Biochemist: Which surface of the target does the binder cover?

Structural biologist: The edge of the N-terminal strand and the face of a neighboring helix, on a GNAT family N-acetyltransferase from Shewanella. All structures and binding effects here are computed, and none are measured.

Biochemist: The target sequence is MYSIEIKAITTLTPELAIQLIELSKQIPELDRPLTPDTLTTRLSGKTCLILLAYVEGELAGFKLGYEQEKGIFYSWLGGVATDFRRLGLAQSLLEYQEKWASLQGYNHIQVKTMNRFPAMLNLLIRNQYLITELNADPQSLINHKLHLSKSIVAA

The starting minibinder, 63 residues long, is MEETKKYTIYAYTKGGRLIMVIRIDLFNGDVEFAKKQARRFLRRYKRPDKFYILEDGNLVAEV

The predicted pose of the binder on its target:
């Protein structure tokens, strides 16, 4: 029997920050250290959403976002630990974020990724995100940064 | 301001064995969203025969 839990939290606490930092070490695509200061700077004092996915009681994935400006929700950071991949967690966290942002009245979700992360890019493209900008890296194609957006206005 | 509904999904095999429990908290309640999430997780693991969806402890759907 497998247990899966998805939790949505709208306030950063010190305990939550510690959990996110420890999980981030299990996600090789996060190539810069996540720190309490970074989390606080991005998430405190704004409307934000902190999504957590647990498998068998162990924190397995997360997705973080915050209001960039009126009507625009920015999907800042997320990932699934290597040992918990292929369970559909990334897709479920993305769908939850979109549903939540739509209910909050946002018109768009914006997100950034790089060519070197093809699984994230595939996830975004198959979920109808559109590439809005490319920032080319003069030294390497895999380090090109892509900006994507999705309209989430409810019909 | 917000109303959070707690969903619990129980998934069973044809033989009646419980194979998965999924818990999702969702603002403003949406049983169809909960069903979609249940099908996603269950499709990737063991393909269940049936599942039951509870909202705040009350049975609201069978699939």

How do they meet?

Structural biologist: The binder's second strand pairs with the backbone of target Tyr2, Ile4 and Ile6, while its first helix lies against target Ser92, Glu95 and Tyr96. Each step alters the parent sequence, the best design so far.

Biochemist: What does R40K do to the binder?

Structural biologist: Predicted affinity is essentially unchanged, so Arg40 stays. Lysine no longer lies against target Gln91 but keeps the salt bridge to Glu95, suggesting that either positive side chain serves.

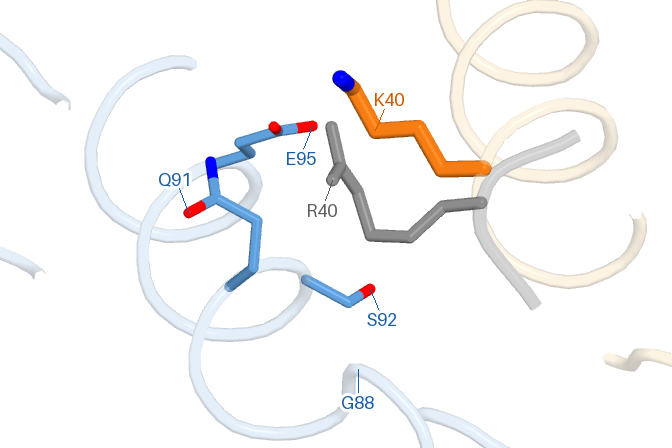
R40K near target Gln91 and Glu95, with the old side chain gray, the new one orange and target residues blue. Dashes in these pictures mark polar contacts in a single prediction; only those that persist from model to model count as bonds in the text.

Biochemist: And L26R?

Structural biologist: It is inferior by the score and is dropped. Binder Leu26 rests on target Tyr96, whereas the arginine variant cannot be placed reliably. A positive charge near target Lys99 may be unwelcome.

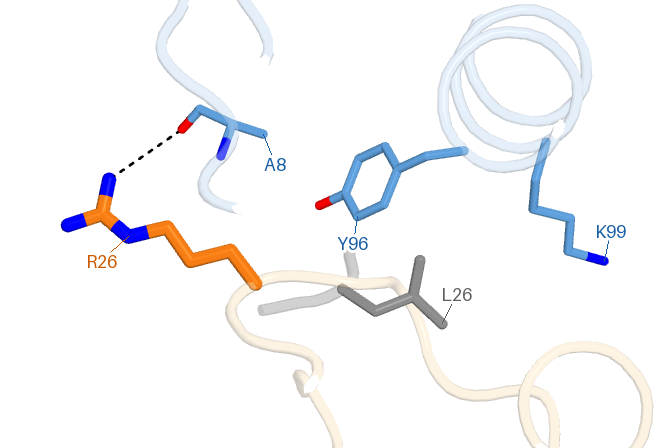
L26R with target Tyr96 and Lys99.

Biochemist: What about Y45F?

Structural biologist: It is predicted to stabilize the complex and enters the parent sequence. Without its hydroxyl, this binder loop residue only grazes target Tyr2, which it packed against before, so the contacts don't explain the gain.

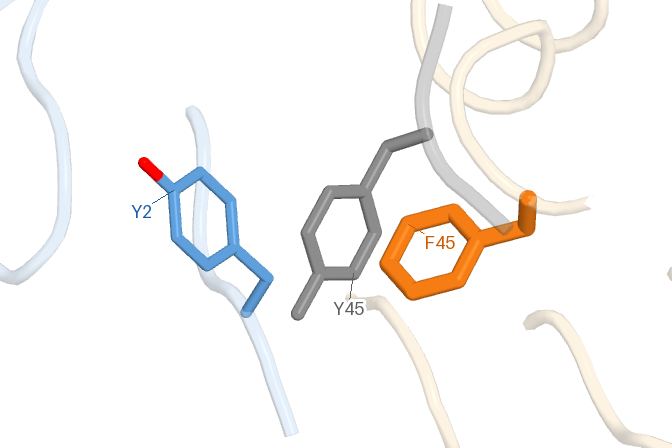
Y45F beside target Tyr2.

Biochemist: How does I24Q fare?

Structural biologist: Predicted affinity decreases sharply, and Ile24 stays. It nestles against target Ile6 and Tyr96, while glutamine yields no dependable arrangement. Burying a polar amide in that hydrophobic patch is probably costly.

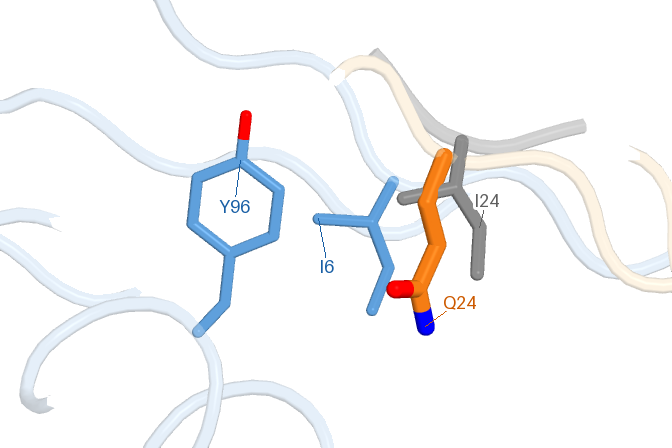
I24Q with target Ile6 and Tyr96.

Biochemist: And D56E?

Structural biologist: It is superior by the score and is kept. Neither acid makes lasting contact with the target from this loop. Binder Arg44 gains a hydrogen bond to the backbone of target Arg86, but any connection is unclear.

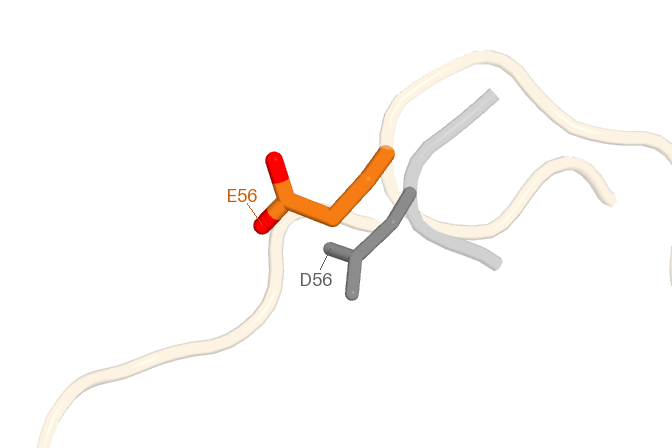
D56E, with no target residue close enough to be drawn.

Biochemist: What happens with I22F+Q37Y?

Structural biologist: The pair is predicted to diminish binding greatly and is discarded. Binder Ile22 brushes target Ile4, and Gln37 hydrogen-bonds to target Ser92 and Glu95. The variant has no trustworthy placement; either ring might crowd the interface.

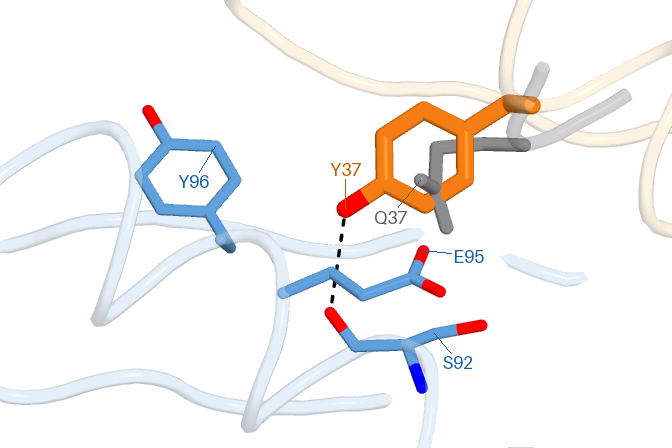
Q37Y with target Ser92, Glu95 and Tyr96.

Biochemist: And L26F?

Structural biologist: It is predicted to destabilize the complex severely, so Leu26 remains. The ring reaches beyond target Tyr96 to Lys99 and Leu103, while binder Asp30 stops packing against Lys99. The extra bulk may disturb its neighbors more than it helps.

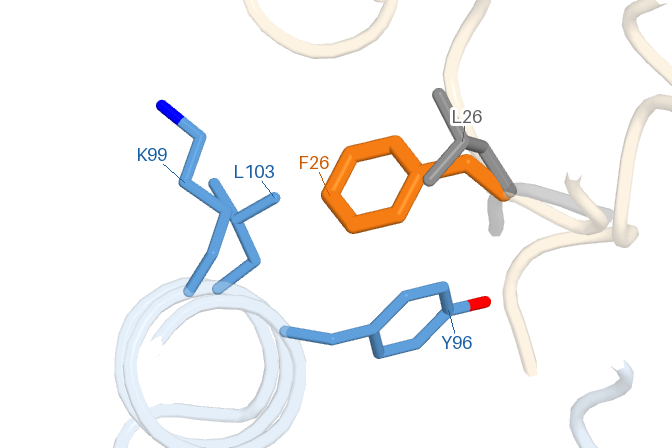
L26F with target Tyr96, Lys99 and Leu103.

Biochemist: What of E2A+F41Y?

Structural biologist: Predicted affinity decreases, and neither is kept. Binder position 2 has no persistent target contact either way. Tyr41 still touches target Ile4 but trades phenylalanine's packing on Leu89 and Ser92 for a hydrogen bond to Ser92. That may be a poor exchange, though the two substitutions aren't separated.

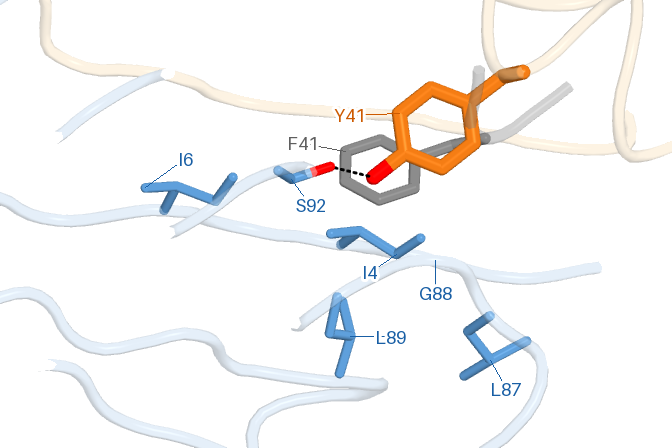
F41Y with target Ile4, Leu89 and Ser92.

Biochemist: How about F33Y+Q37R?

Structural biologist: It is far inferior by the score and is set aside. Binder Phe33 lies across target Glu95, Tyr96 and Lys99, next to the hydrogen bonds of Gln37. Both replacements are larger and might disrupt this fit, but the modelled complex is too uncertain to say.

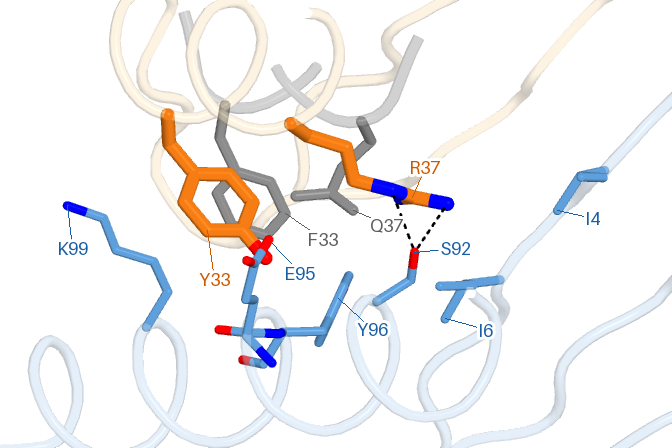
F33Y+Q37R with target Ser92, Glu95, Tyr96 and Lys99.

Biochemist: And I24L?

Structural biologist: It is predicted to boost binding and joins the parent sequence. Leucine keeps the contacts with target Ile6 and Tyr96. Elsewhere, binder Asn28 reaches target Leu103, Phe41 reaches Ile6, and Arg40 hydrogen-bonds to Ser92. Different branching with the same hydrophobicity may let the surfaces settle together.

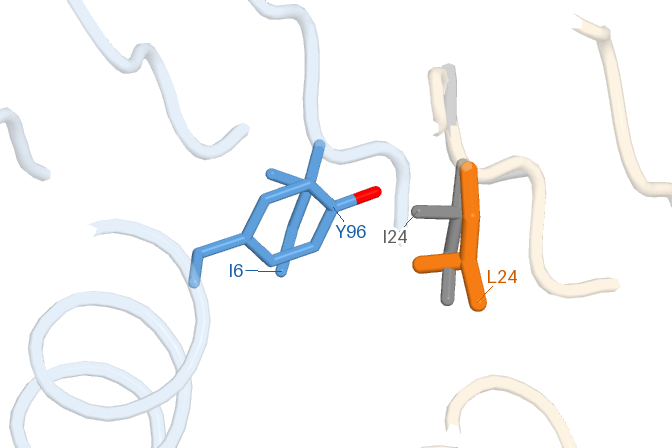
I24L with target Ile6 and Tyr96.

Biochemist: What does D30N do?

Structural biologist: Predicted affinity decreases, so Asp30 stays. It forms a salt bridge with target Lys99, which the neutral asparagine hardly reaches. Since the two are similar in size, charge is the likely reason.

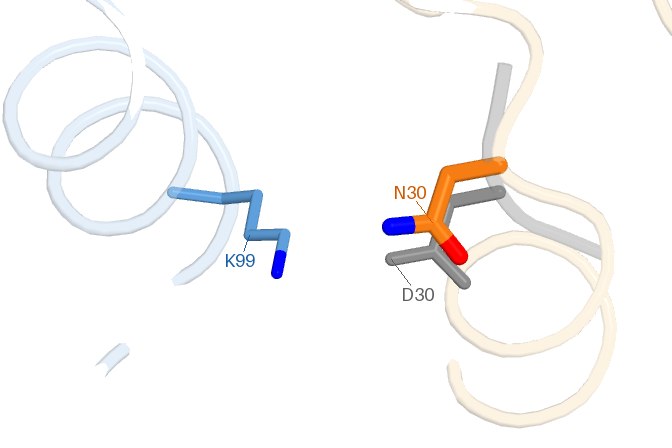
D30N beside target Lys99.

Biochemist: And D25H+R40S?

Structural biologist: Together they are predicted to destabilize the complex and are left out. Binder His25 keeps the strand pairing but swaps a hydrogen bond to the backbone of target Ala8 for one to Glu5. Ser40 gives up arginine's salt bridge to target Glu95 and hydrogen bond to Ser92. Either change could be responsible.

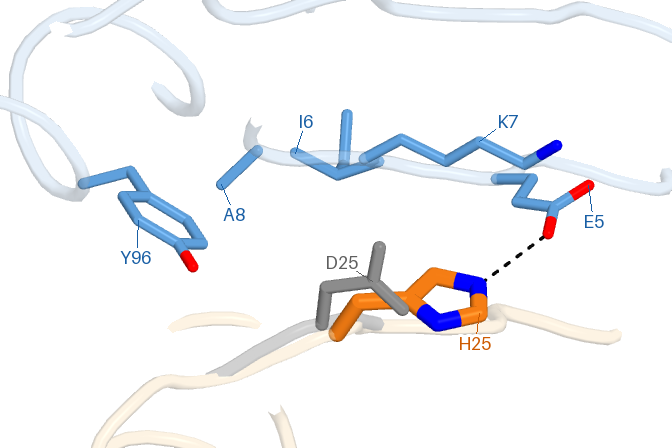
D25H with target Glu5, Ile6, Lys7 and Ala8.

Biochemist: What comes of I22F+F41L?

Structural biologist: Predicted affinity decreases steeply, and the parent sequence stands. There, binder Ile22 skims target Ile4, and Phe41 contacts Ile4, Ile6, Leu89 and Ser92. The variant finds no convincing position. Both pairs containing Phe22 fare very poorly, which casts suspicion on that ring.

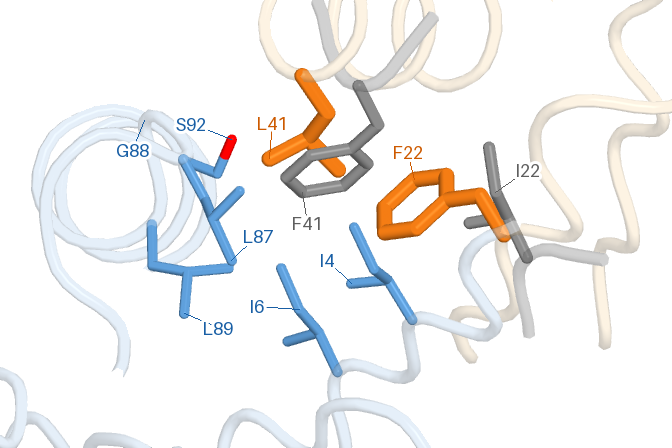
I22F+F41L with target Ile4, Ile6, Leu89 and Ser92.

Biochemist: And L24W+F27V?

Structural biologist: By the score it is far inferior, so it is dropped. Binder Leu24 sits against target Ile6 and Tyr96, and Phe27 against Ala8 and Trp100. The variant's placement is unreliable; tryptophan may overfill one site, or valine underfill the other.

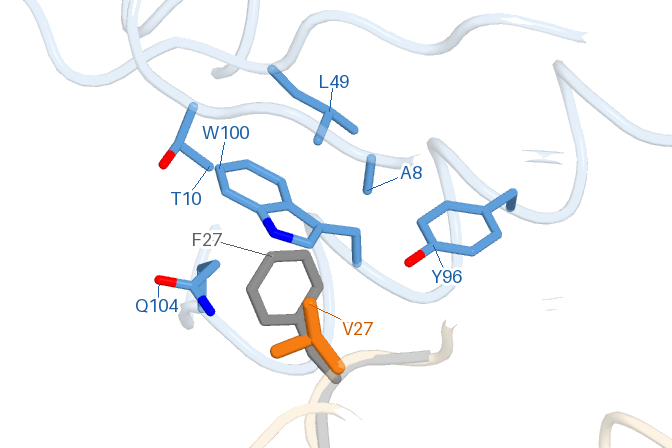
F27V with target Ala8, Leu49 and Trp100.

Biochemist: What about F41L alone?

Structural biologist: It is predicted to diminish binding and isn't kept. Leucine holds on to target Ile4 but loses Ile6, Leu89 and Ser92, and binder Lys36 loses its salt bridge to Glu95. The setback is milder than with I22F included, further implicating Phe22.

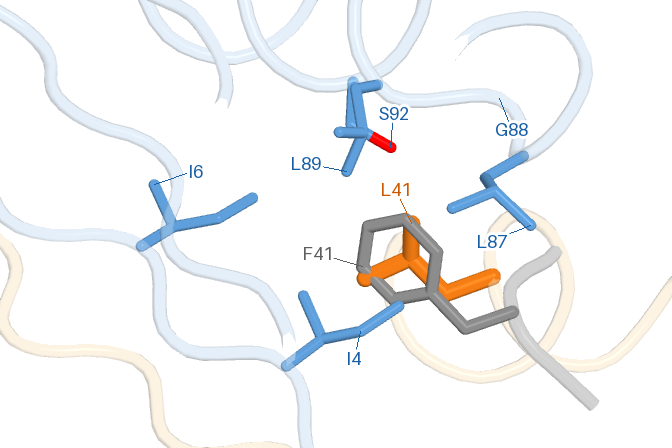
F41L with target Ile4, Ile6, Leu89 and Ser92.

Biochemist: And L18Y?

Structural biologist: Predicted affinity decreases greatly, so Leu18 remains. Either side chain packs against target Met1 from the loop before the binder's pairing strand. Binder Leu24 loses touch with target Tyr96, but the contacts hardly account for so large a drop.

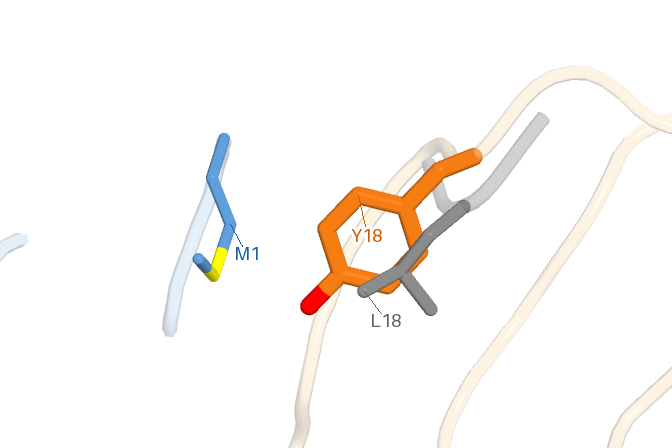
L18Y beside target Met1.

Biochemist: How does F41L+P48V fare?

Structural biologist: It is superior by the score, and both are carried forward. Binder Leu41 again touches only target Ile4, while Gln37 gains packing on Tyr96. Position 48 makes no sustained target contact as proline or valine. Yet F41L alone is inferior in the same parent sequence, so P48V makes the difference, perhaps by changing the conformation of its loop.

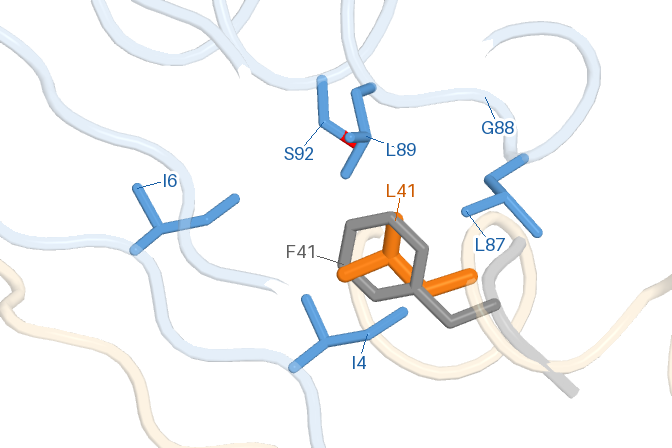
F41L with target Ile4, Leu89 and Ser92.

Biochemist: And D25V+K36H?

Structural biologist: The pair is predicted to destabilize the complex and is discarded. Binder Val25 still pairs with target Ile6 and touches Lys7, but the hydrogen bonds to Ala8 and Tyr96 disappear. His36 gains one to target Glu95, which lysine only grazes in the parent sequence. The losses may outweigh that gain, though neither substitution is isolated.

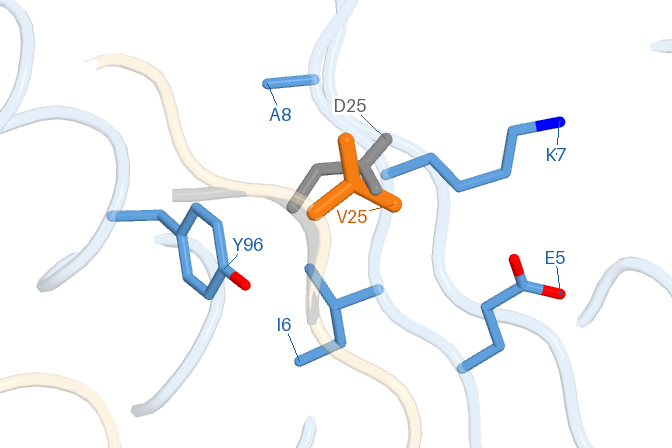
D25V with target Ile6, Lys7, Ala8 and Tyr96.

Biochemist: What about M20V+L26I?

Structural biologist: Predicted affinity increases, and both are kept. Binder Val20 retains methionine's contact with target Tyr2 but loses Ile4. Ile26 only brushes Tyr96, where leucine packed, and Lys99. Both new residues are beta-branched, which may steady the strand, but neither can be credited alone.

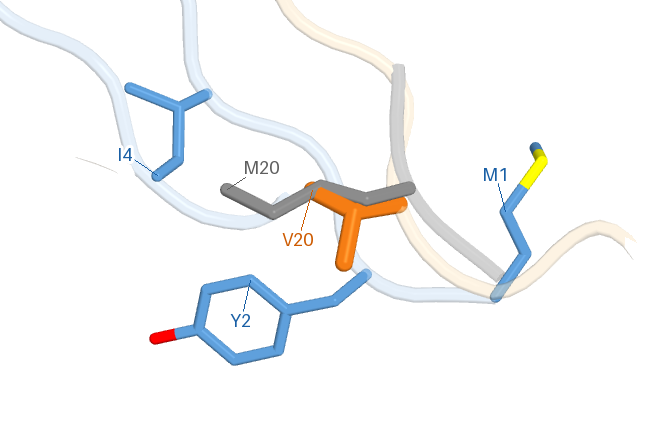
M20V with target Met1, Tyr2 and Ile4.

Biochemist: Which design is best overall?

Structural biologist: The one carrying M20V+I24L+L26I+F41L+Y45F+P48V+D56E. It is far superior to the start by the score, and its interface is predicted with confidence.

Its sequence is MEETKKYTIYAYTKGGRLIVVIRLDIFNGDVEFAKKQARRLLRRFKRVDKFYILEEGNLVAEV

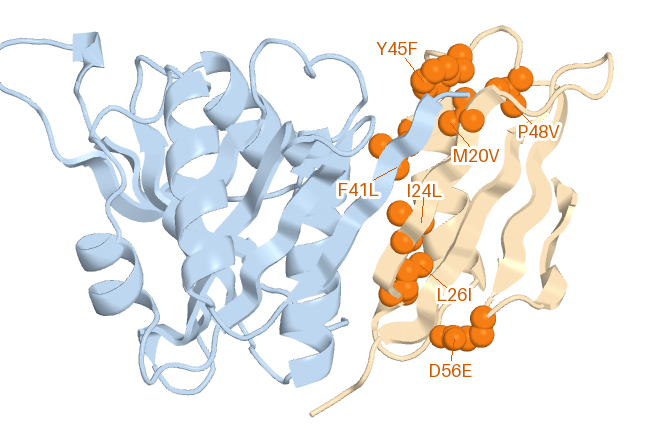
The final complex, with the target pale blue, the binder pale orange and side chains that differ from the start as orange spheres.

Biochemist: So what does this target want from a binder?

Structural biologist: The predictions favor a strand whose positions 19, 21, 23 and 25 pair with the backbone of target Tyr2, Ile4 and Ile6. Along it they favor aliphatic side chains: leucine at 18, valine at 20, isoleucine at 22 and 26, and leucine at 24 against target Ile6. Asp25 is retained, as are Phe27 against target Trp100 and Phe33 across the target helix, though these are varied only in pairs.

Against that helix, the favored polar residues are Asp30 for target Lys99, Gln37 for Ser92 and Glu95, and arginine or lysine at 40 for Glu95. Phenylalanine suits binder position 45, by target Tyr2. Position 41 is best left hydrophobic, with leucine favored only alongside Val48. That valine and Glu56 show that residues without target contacts can matter too.

The predictions argue against aromatic rings at binder positions 18, 22 and 26, glutamine at 24, arginine at 26 and removing the charge at 30. More tentatively, they disfavor bulkier residues at 24 and 37.